Client: My target is a PhnB-like domain-containing protein from Cellulosimicrobium: MTVQLSPYLTFGGNAREAIEFYGAVFGAEPDVDTYASVGPVDDPSQADQVMHSQVDVPGVGAVMASDVPPGMPVSVNPSIALSGGPDESERLHEWFAALSDGGTNAMPIETAPWGDEFGMVTDRFGVVWMVNVAGSAPAS

The starting binder is a nanobody: EVQLVESGGGLVQAGGSLGLSCSASGLDFSMRAMGWYRQAPGKQREFVARITFIGSIVYADTVKGRFTISRDNAKNTVYLQMNSLKPEDTAVYYCSSIDLLGEEYWGQGTLVTVSS

Structure prediction before any mutation:
Amino acid sequence: MTVQLSPYLTFGGNAREAIEFYGAVFGAEPDVDTYASVGPVDDPSQADQVMHSQVDVPGVGAVMASDVPPGMPVSVNPSIALSGGPDESERLHEWFAALSDGGTNAMPIETAPWGDEFGMVTDRFGVVWMVNVAGSAPAS
Amino acid sequence: EVQLVESGGGLVQAGGSLGLSCSASGLDFSMRAMGWYRQAPGKQREFVARITFIGSIVYADTVKGRFTISRDNAKNTVYLQMNSLKPEDTAVYYCSSIDLLGEEYWGQGTLVTVSS
Repeated sequence: MTVQLSPYLTFGGNAREAIEFYGAVFGAEPDVDTYASVGPVDDPSQADQVMHSQVDVPGVGAVMASDVPPGMPVSVNPSIALSGGPDESERLHEWFAALSDGGTNAMPIETAPWGDEFGMVTDRFGVVWMVNVAGSAPAS
Repeated sequence: EVQLVESGGGLVQAGGSLGLSCSASGLDFSMRAMGWYRQAPGKQREFVARITFIGSIVYADTVKGRFTISRDNAKNTVYLQMNSLKPEDTAVYYCSSIDLLGEEYWGQGTLVTVSS
């Protein structure tokens, strides 16, 4: 087993909805453990909240999510970048469109002035995604 | 004022190597592409390489495998390592910057001459 780097996203109660959304975006089944499923809970309102969840995207990596306990502050989640070459363009465009559904502040995925395709969106869960497709050399 | 200043040009024999530098002042490397273009006598300026703020790198087919673009954000400097040089690589090499709004900046260029 090699070293892995995975974004771990935190939420205030909607991590299940988030990880199911990412599962739909990436075409992979999420795995979800609730606080109740892994042991006794002190606060019954936390029982059905997500202790850990993830989506494994073949050939790419994993996105993980959990709900923090009630009353605890939710950390600002990182921006996540998805990048690939021209042979990944169709998949990256499809992922961008799916991430944009219900999102805000979209910069549409379009050819940037330097020639790559680039887009940015805040998804419906407040997570910022950047998507880049490496472009060809400009004509001049 | 934004300035891009190239250095490292010179005369080199075919098969040799040369490293170019581009020092930027008045801008940082966020939300933009930094790049290299070149112009041989009597020809149009042509793209050589770019590196973007998210680490995307593109090379022209004619230099792929021989040239390497890189950057050092702390020094505000972009590099072009040129290996296996050919006479066809003879040109004035220009550093460039272009941001998401399309604002362009160019250096004055540094001459590279590759002798047979």

How does it sit?

Consultant: Every structure and outcome here is computed rather than measured. Numbering is sequential along each chain, not an antibody scheme. Binder residues Ala33, Arg50, Thr52, Phe53, Ile98 and Leu100 surround Trp114, in a target loop. The binder's CDR2 also reaches target strand residues Asp116, Phe118 and Asn132, while its framework residues Tyr37 and Phe47 meet the target's C-terminal tail.

Client: What does Phe53→Ile do in the binder's CDR2?

Consultant: Phe53 rests against target Trp114 and Phe118. The substitution is predicted to weaken binding greatly, and no reliable pose emerges. A branched aliphatic chain probably cannot replace a flat ring against these aromatics.

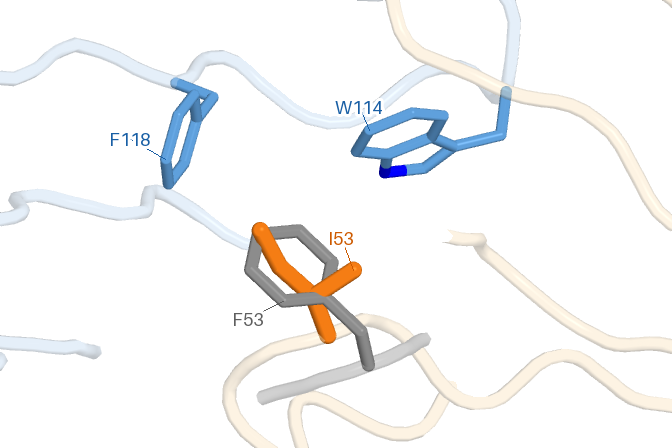
Phe53→Ile beside target Trp114 and Phe118, with the old side chain gray, the new one orange and target residues blue. Each close-up shows one of several predicted models, with close polar atoms joined by dashes; some don't hold up in repeat predictions, and the text doesn't count them.

Client: And Gly102→Leu, in CDR3?

Consultant: Gly102 only grazes target Pro113. This design ranks worse than the start and cannot be placed confidently. So slight a contact does not explain the loss.

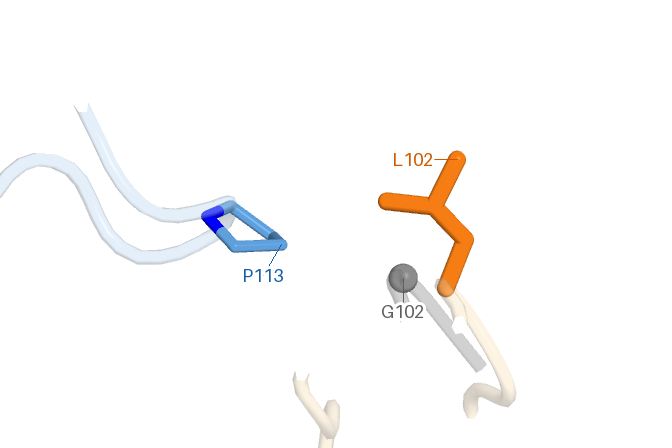
Gly102→Leu near target Pro113.

Client: What about Arg50→Gly, Ser56→Ala and Leu100→Ala together?

Consultant: Arg50 forms a salt bridge with target Asp116, hydrogen-bonds to Trp114's backbone and touches Trp114 and Gly115. Ser56 hydrogen-bonds to target Asp116 and Asn132; Leu100 contacts target Met107, Trp114 and Phe118. The combination is predicted to be strongly deleterious, leaving no dependable pose. Stripping both polar and hydrophobic contacts is the likely cause, though no single substitution can be blamed.

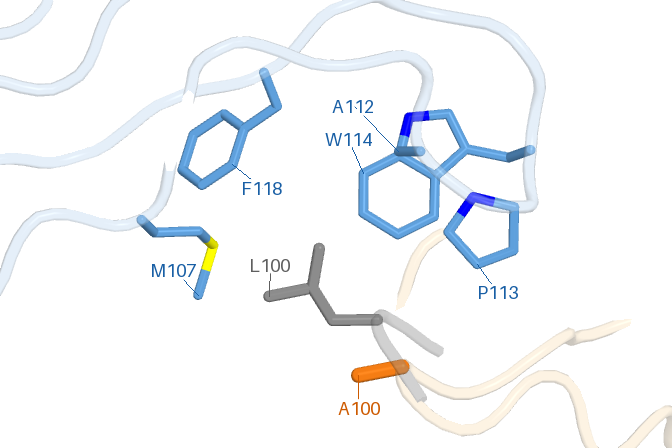
Leu100→Ala with target Met107, Trp114 and Phe118.

Client: How about Ala33→Tyr, Arg50→Trp and Phe53→Met?

Consultant: All three original residues touch target Trp114, with Arg50 also pairing with Asp116 and Phe53 meeting Phe118. The design ranks far worse than the start, with no trustworthy placement. Two large new rings may crowd Trp114, and the salt bridge becomes impossible.

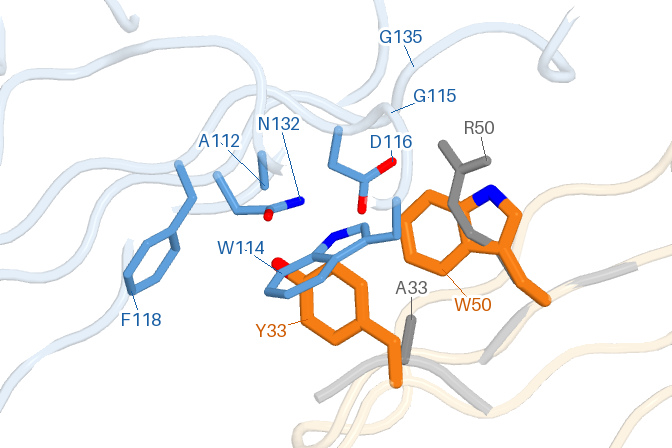
Arg50→Trp and Ala33→Tyr around target Trp114 and Asp116.

Client: What happens with Leu100→Phe?

Consultant: Leu100, in CDR3, lies against target Met107, Trp114 and Phe118. The substitution is predicted to strengthen binding, so this design becomes the parent sequence, the basis for further changes and comparisons. Phe100 keeps those contacts and adds target Ala112. Binder Met31 now reaches target Met107, while Arg50 loses target Gly115. A broader ring probably covers this hydrophobic patch more fully.

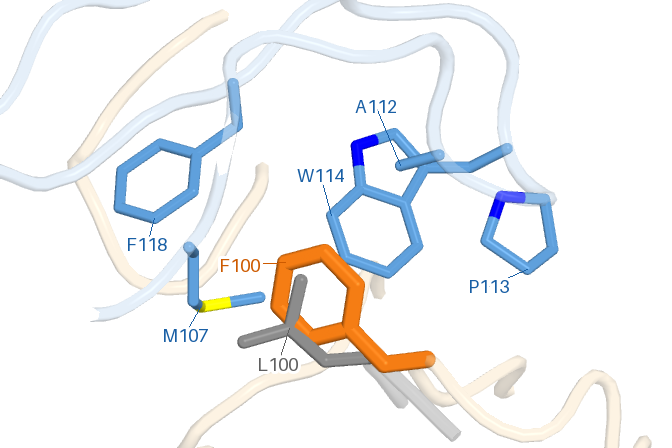
Leu100→Phe with target Met107, Ala112, Trp114 and Phe118.

Client: And Ile54→Leu, in CDR2?

Consultant: In the parent sequence, Ile54 touches target Ala81, Phe118, Met130 and Asn132. The design ranks worse. Leu54 retains only Phe118 and Asn132; binder Met31 also loses Met107, and Ser56 its hydrogen bond to Asn132. Since size is unchanged, the branching pattern seems to matter.

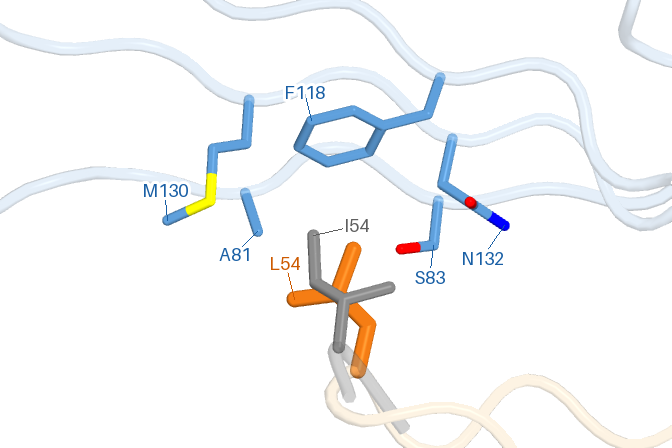
Ile54→Leu with target Ala81, Phe118, Met130 and Asn132.

Client: What does Ile98→Leu do?

Consultant: Ile98, in CDR3, sits against target Pro113 and Trp114. The substitution is predicted to be neutral and is not kept. Leucine makes the same contacts, suggesting that either hydrophobic shape fits.

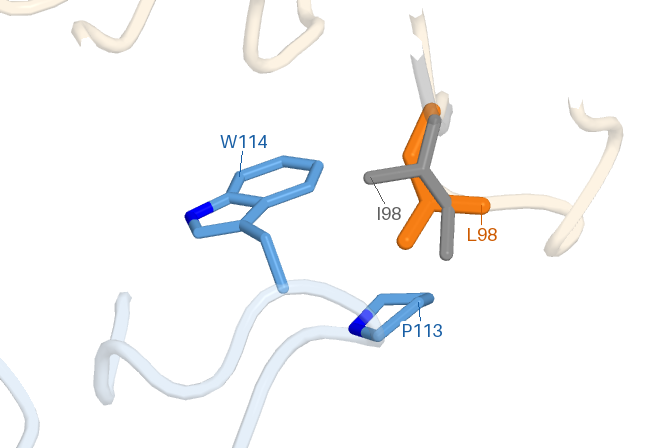
Ile98→Leu beside target Pro113 and Trp114.

Client: How does Tyr59→Pro fare?

Consultant: Tyr59, in CDR2, just brushes target Ala137. The design ranks about level, so the parent sequence stays. Proline is equally peripheral, which may explain the tolerance. Elsewhere, binder Arg50 regains target Gly115 and Met31 loses target Met107.

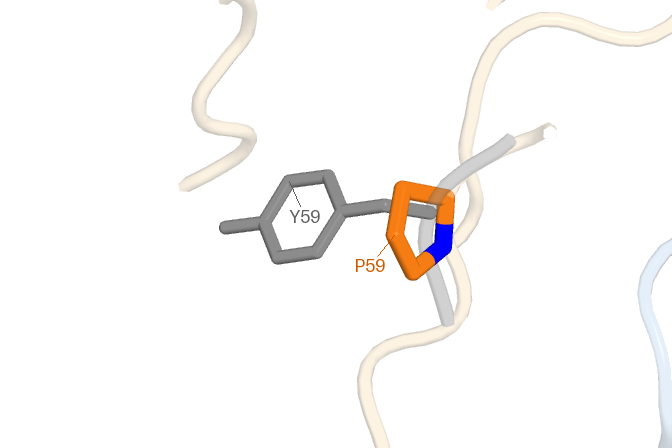
Tyr59→Pro, with no target residue close enough to be drawn.

Client: And Ile54→Trp?

Consultant: Ile54 contacts target Ala81, Phe118, Met130 and Asn132. Tryptophan is predicted to destabilize the complex severely, and no convincing pose remains. Its double ring is probably too bulky for this spot.

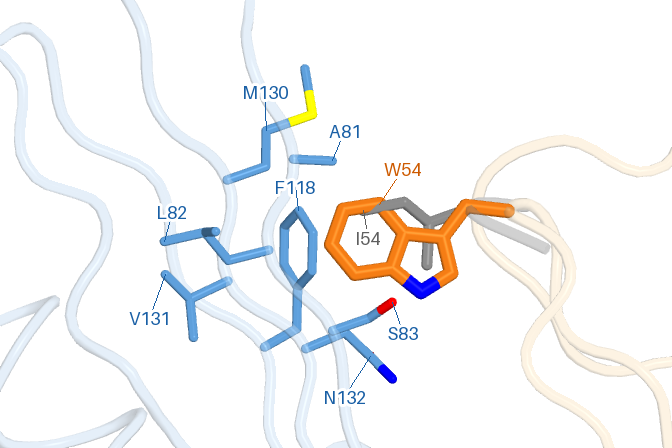
Ile54→Trp with target Ala81, Phe118, Met130 and Asn132.

Client: What about Gly102→Asp?

Consultant: Gly102 scarcely reaches target Pro113. The substitution is predicted to be neutral and is not carried forward. Aspartate does settle against Pro113, but a carboxylate presumably gains little from a nonpolar ring.

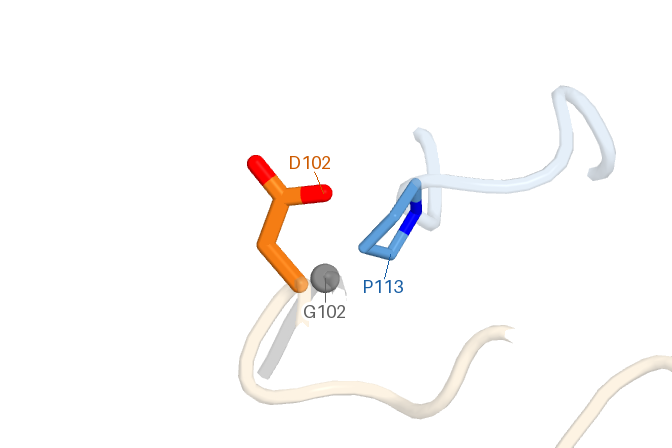
Gly102→Asp near target Pro113.

Client: What comes of Thr52→Asn?

Consultant: Thr52, in CDR2, leans on target Trp114. The design ranks better and becomes the parent sequence. Asn52 keeps that contact and adds hydrogen bonds to target Asp116 and Asn132. Its longer reach and amide group apparently suit this polar pair, outweighing binder Ser56's lost bond to Asp116 and Ile54's lost contact with target Met130.

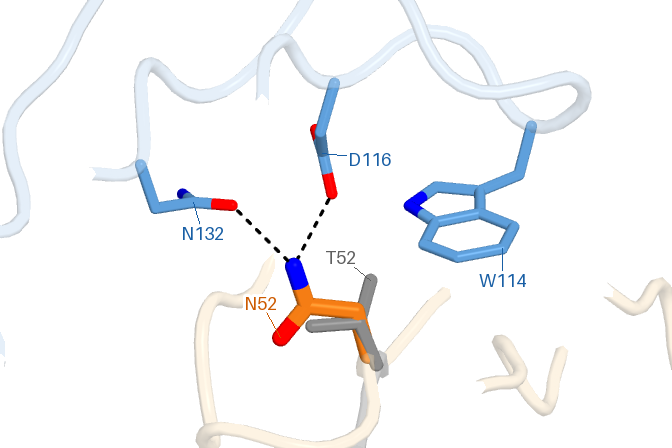
Thr52→Asn with target Trp114, Asp116 and Asn132.

Client: Suppose Phe53→Met, Tyr59→Gly and Phe100→Thr are combined?

Consultant: Both phenylalanines touch target Trp114 and Phe118, Phe100 also meets Met107 and Ala112, and Tyr59 skims target Ala137. The set is predicted to weaken binding. Met53 keeps its partners and Gly59 stays marginal, but Thr100 loses Ala112 and Phe118. Reduced hydrophobic coverage is a plausible cause, though the three effects cannot be separated.

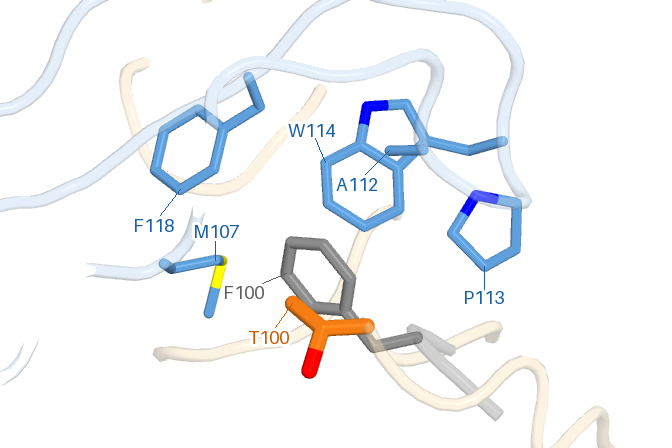
Phe100→Thr with target Met107, Ala112, Trp114 and Phe118.

Client: And Ala33→Glu, Arg50→Tyr and Val58→Ser?

Consultant: Ala33 touches target Trp114, Arg50 bonds to that residue's backbone and to Asp116, and Val58 rests on target Ala137. The design ranks far worse and has no credible pose. Removing a positive charge while adding a negative one may be unfavorable near Asp116, but each substitution's share is unknown.

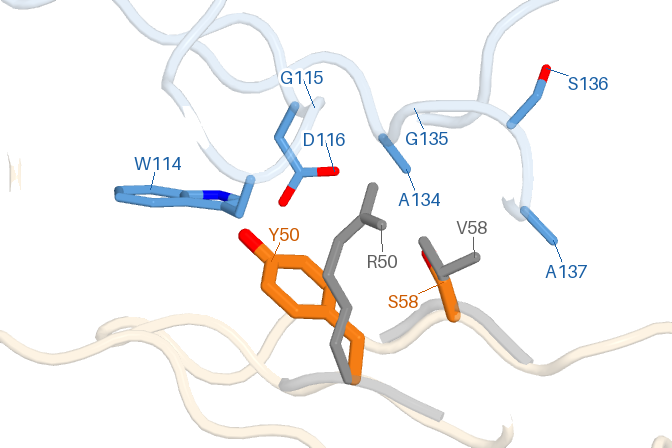
Arg50→Tyr and Val58→Ser with target Trp114, Asp116 and Ala137.

Client: What does Gly102→Thr do?

Consultant: Gly102 has only its glancing contact with target Pro113. The substitution is predicted to be strongly deleterious. Threonine hardly touches Pro113 either, so the contacts offer no explanation.

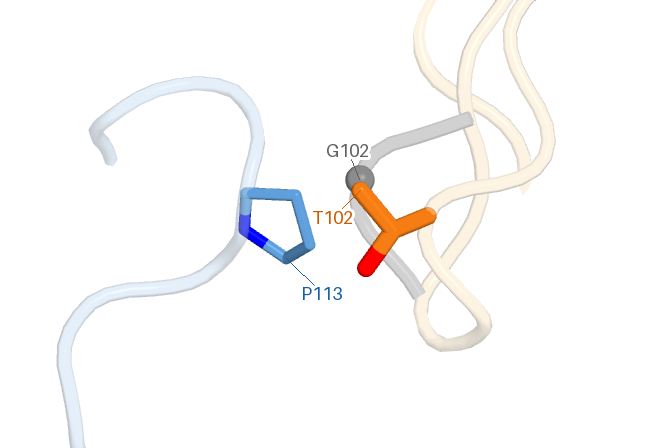
Gly102→Thr near target Pro113.

Client: How about Tyr59→Lys, Phe100→Trp and Leu101→Glu?

Consultant: Phe100 covers target Met107, Ala112, Trp114 and Phe118, while Tyr59 and Leu101 graze target Ala137 and Pro113, respectively. Together the substitutions are predicted to stabilize the complex, and all three enter the parent sequence. Trp100 has the same partners, and Lys59 and Glu101 remain at the fringe. The larger ring may fill the patch better, but the new charges could also contribute.

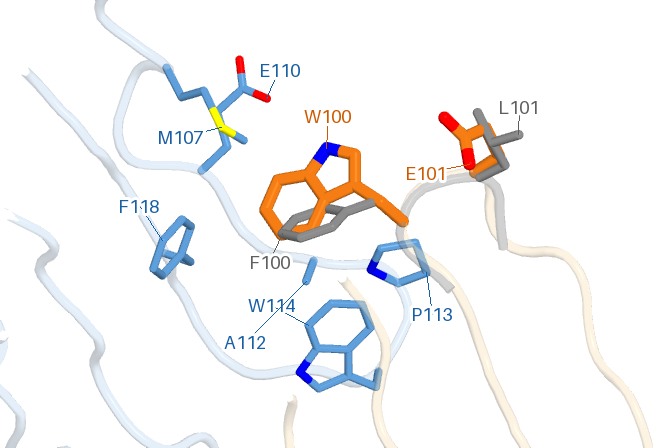
Phe100→Trp and Leu101→Glu with target Met107, Ala112, Pro113, Trp114 and Phe118.

Client: And Phe53→Ser?

Consultant: Phe53 still lies against target Trp114 and Phe118. The design ranks far worse, and its placement is uncertain. A small polar side chain probably leaves that aromatic surface uncovered.

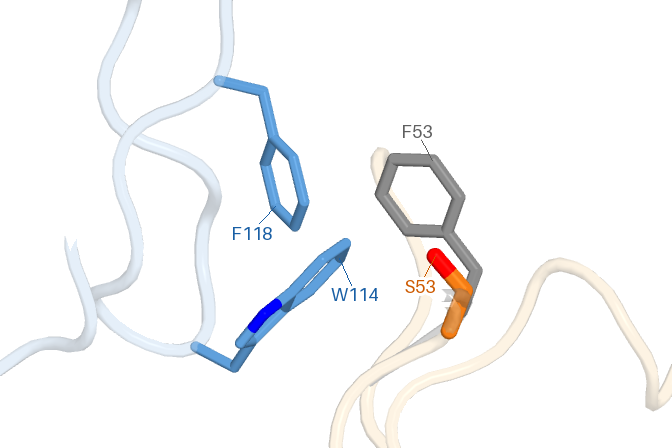
Phe53→Ser beside target Trp114 and Phe118.

Client: What about Trp100→Leu?

Consultant: Trp100 spans target Met107, Ala112, Trp114 and Phe118. Leucine is predicted to weaken binding and is not kept. It loses Ala112 and Phe118, while binder Met31 and Ile54 lose target Met107 and Phe118, respectively. This again suggests that the patch prefers a broad aromatic ring.

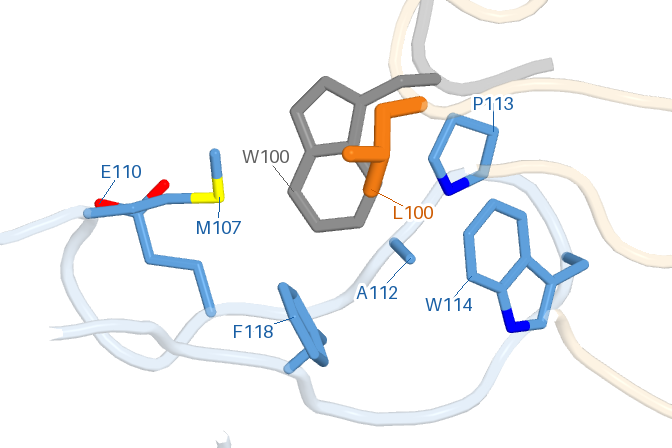
Trp100→Leu with target Met107, Ala112, Trp114 and Phe118.

Client: Which design is best overall?

Consultant: The one carrying Thr52→Asn, Tyr59→Lys, Leu100→Trp and Leu101→Glu: EVQLVESGGGLVQAGGSLGLSCSASGLDFSMRAMGWYRQAPGKQREFVARINFIGSIVKADTVKGRFTISRDNAKNTVYLQMNSLKPEDTAVYYCSSIDWEGEEYWGQGTLVTVSS

It ranks far better than the start, and its predicted interface is moderately confident.

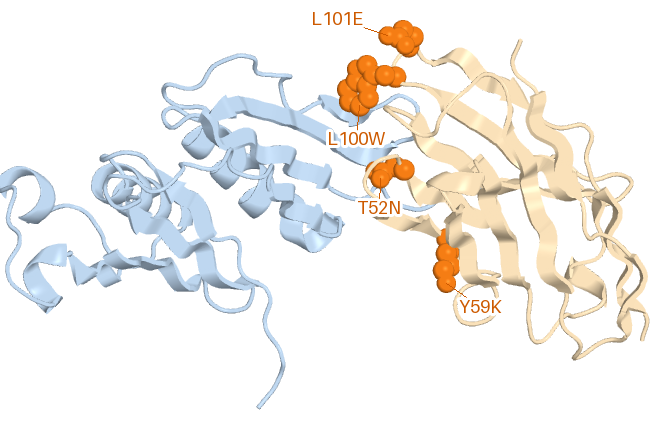
The final complex, target pale blue and binder pale orange, with side chains that differ from the start as orange spheres.

Client: So what does this target want from a binder?

Consultant: The predictions favor aromatic cover over target Trp114 and Phe118: phenylalanine at binder position 53, and phenylalanine or tryptophan at 100, reaching target Met107 and Ala112 too. Tryptophan's advantage over phenylalanine is not isolated. Binder position 54 prefers isoleucine to leucine or tryptophan, whereas 98 accepts isoleucine or leucine.

They also favor polar partners for target Asp116 and Asn132, supplied by binder Arg50, Asn52 and Ser56. Keeping Arg50 and a small Ala33 looks prudent, although that evidence comes only from combined substitutions. Binder position 59 appears tolerant. The predictions argue against isoleucine or serine at 53, smaller nonaromatic side chains at 100, and leucine or threonine at 102, where even a position with almost no target contact can matter.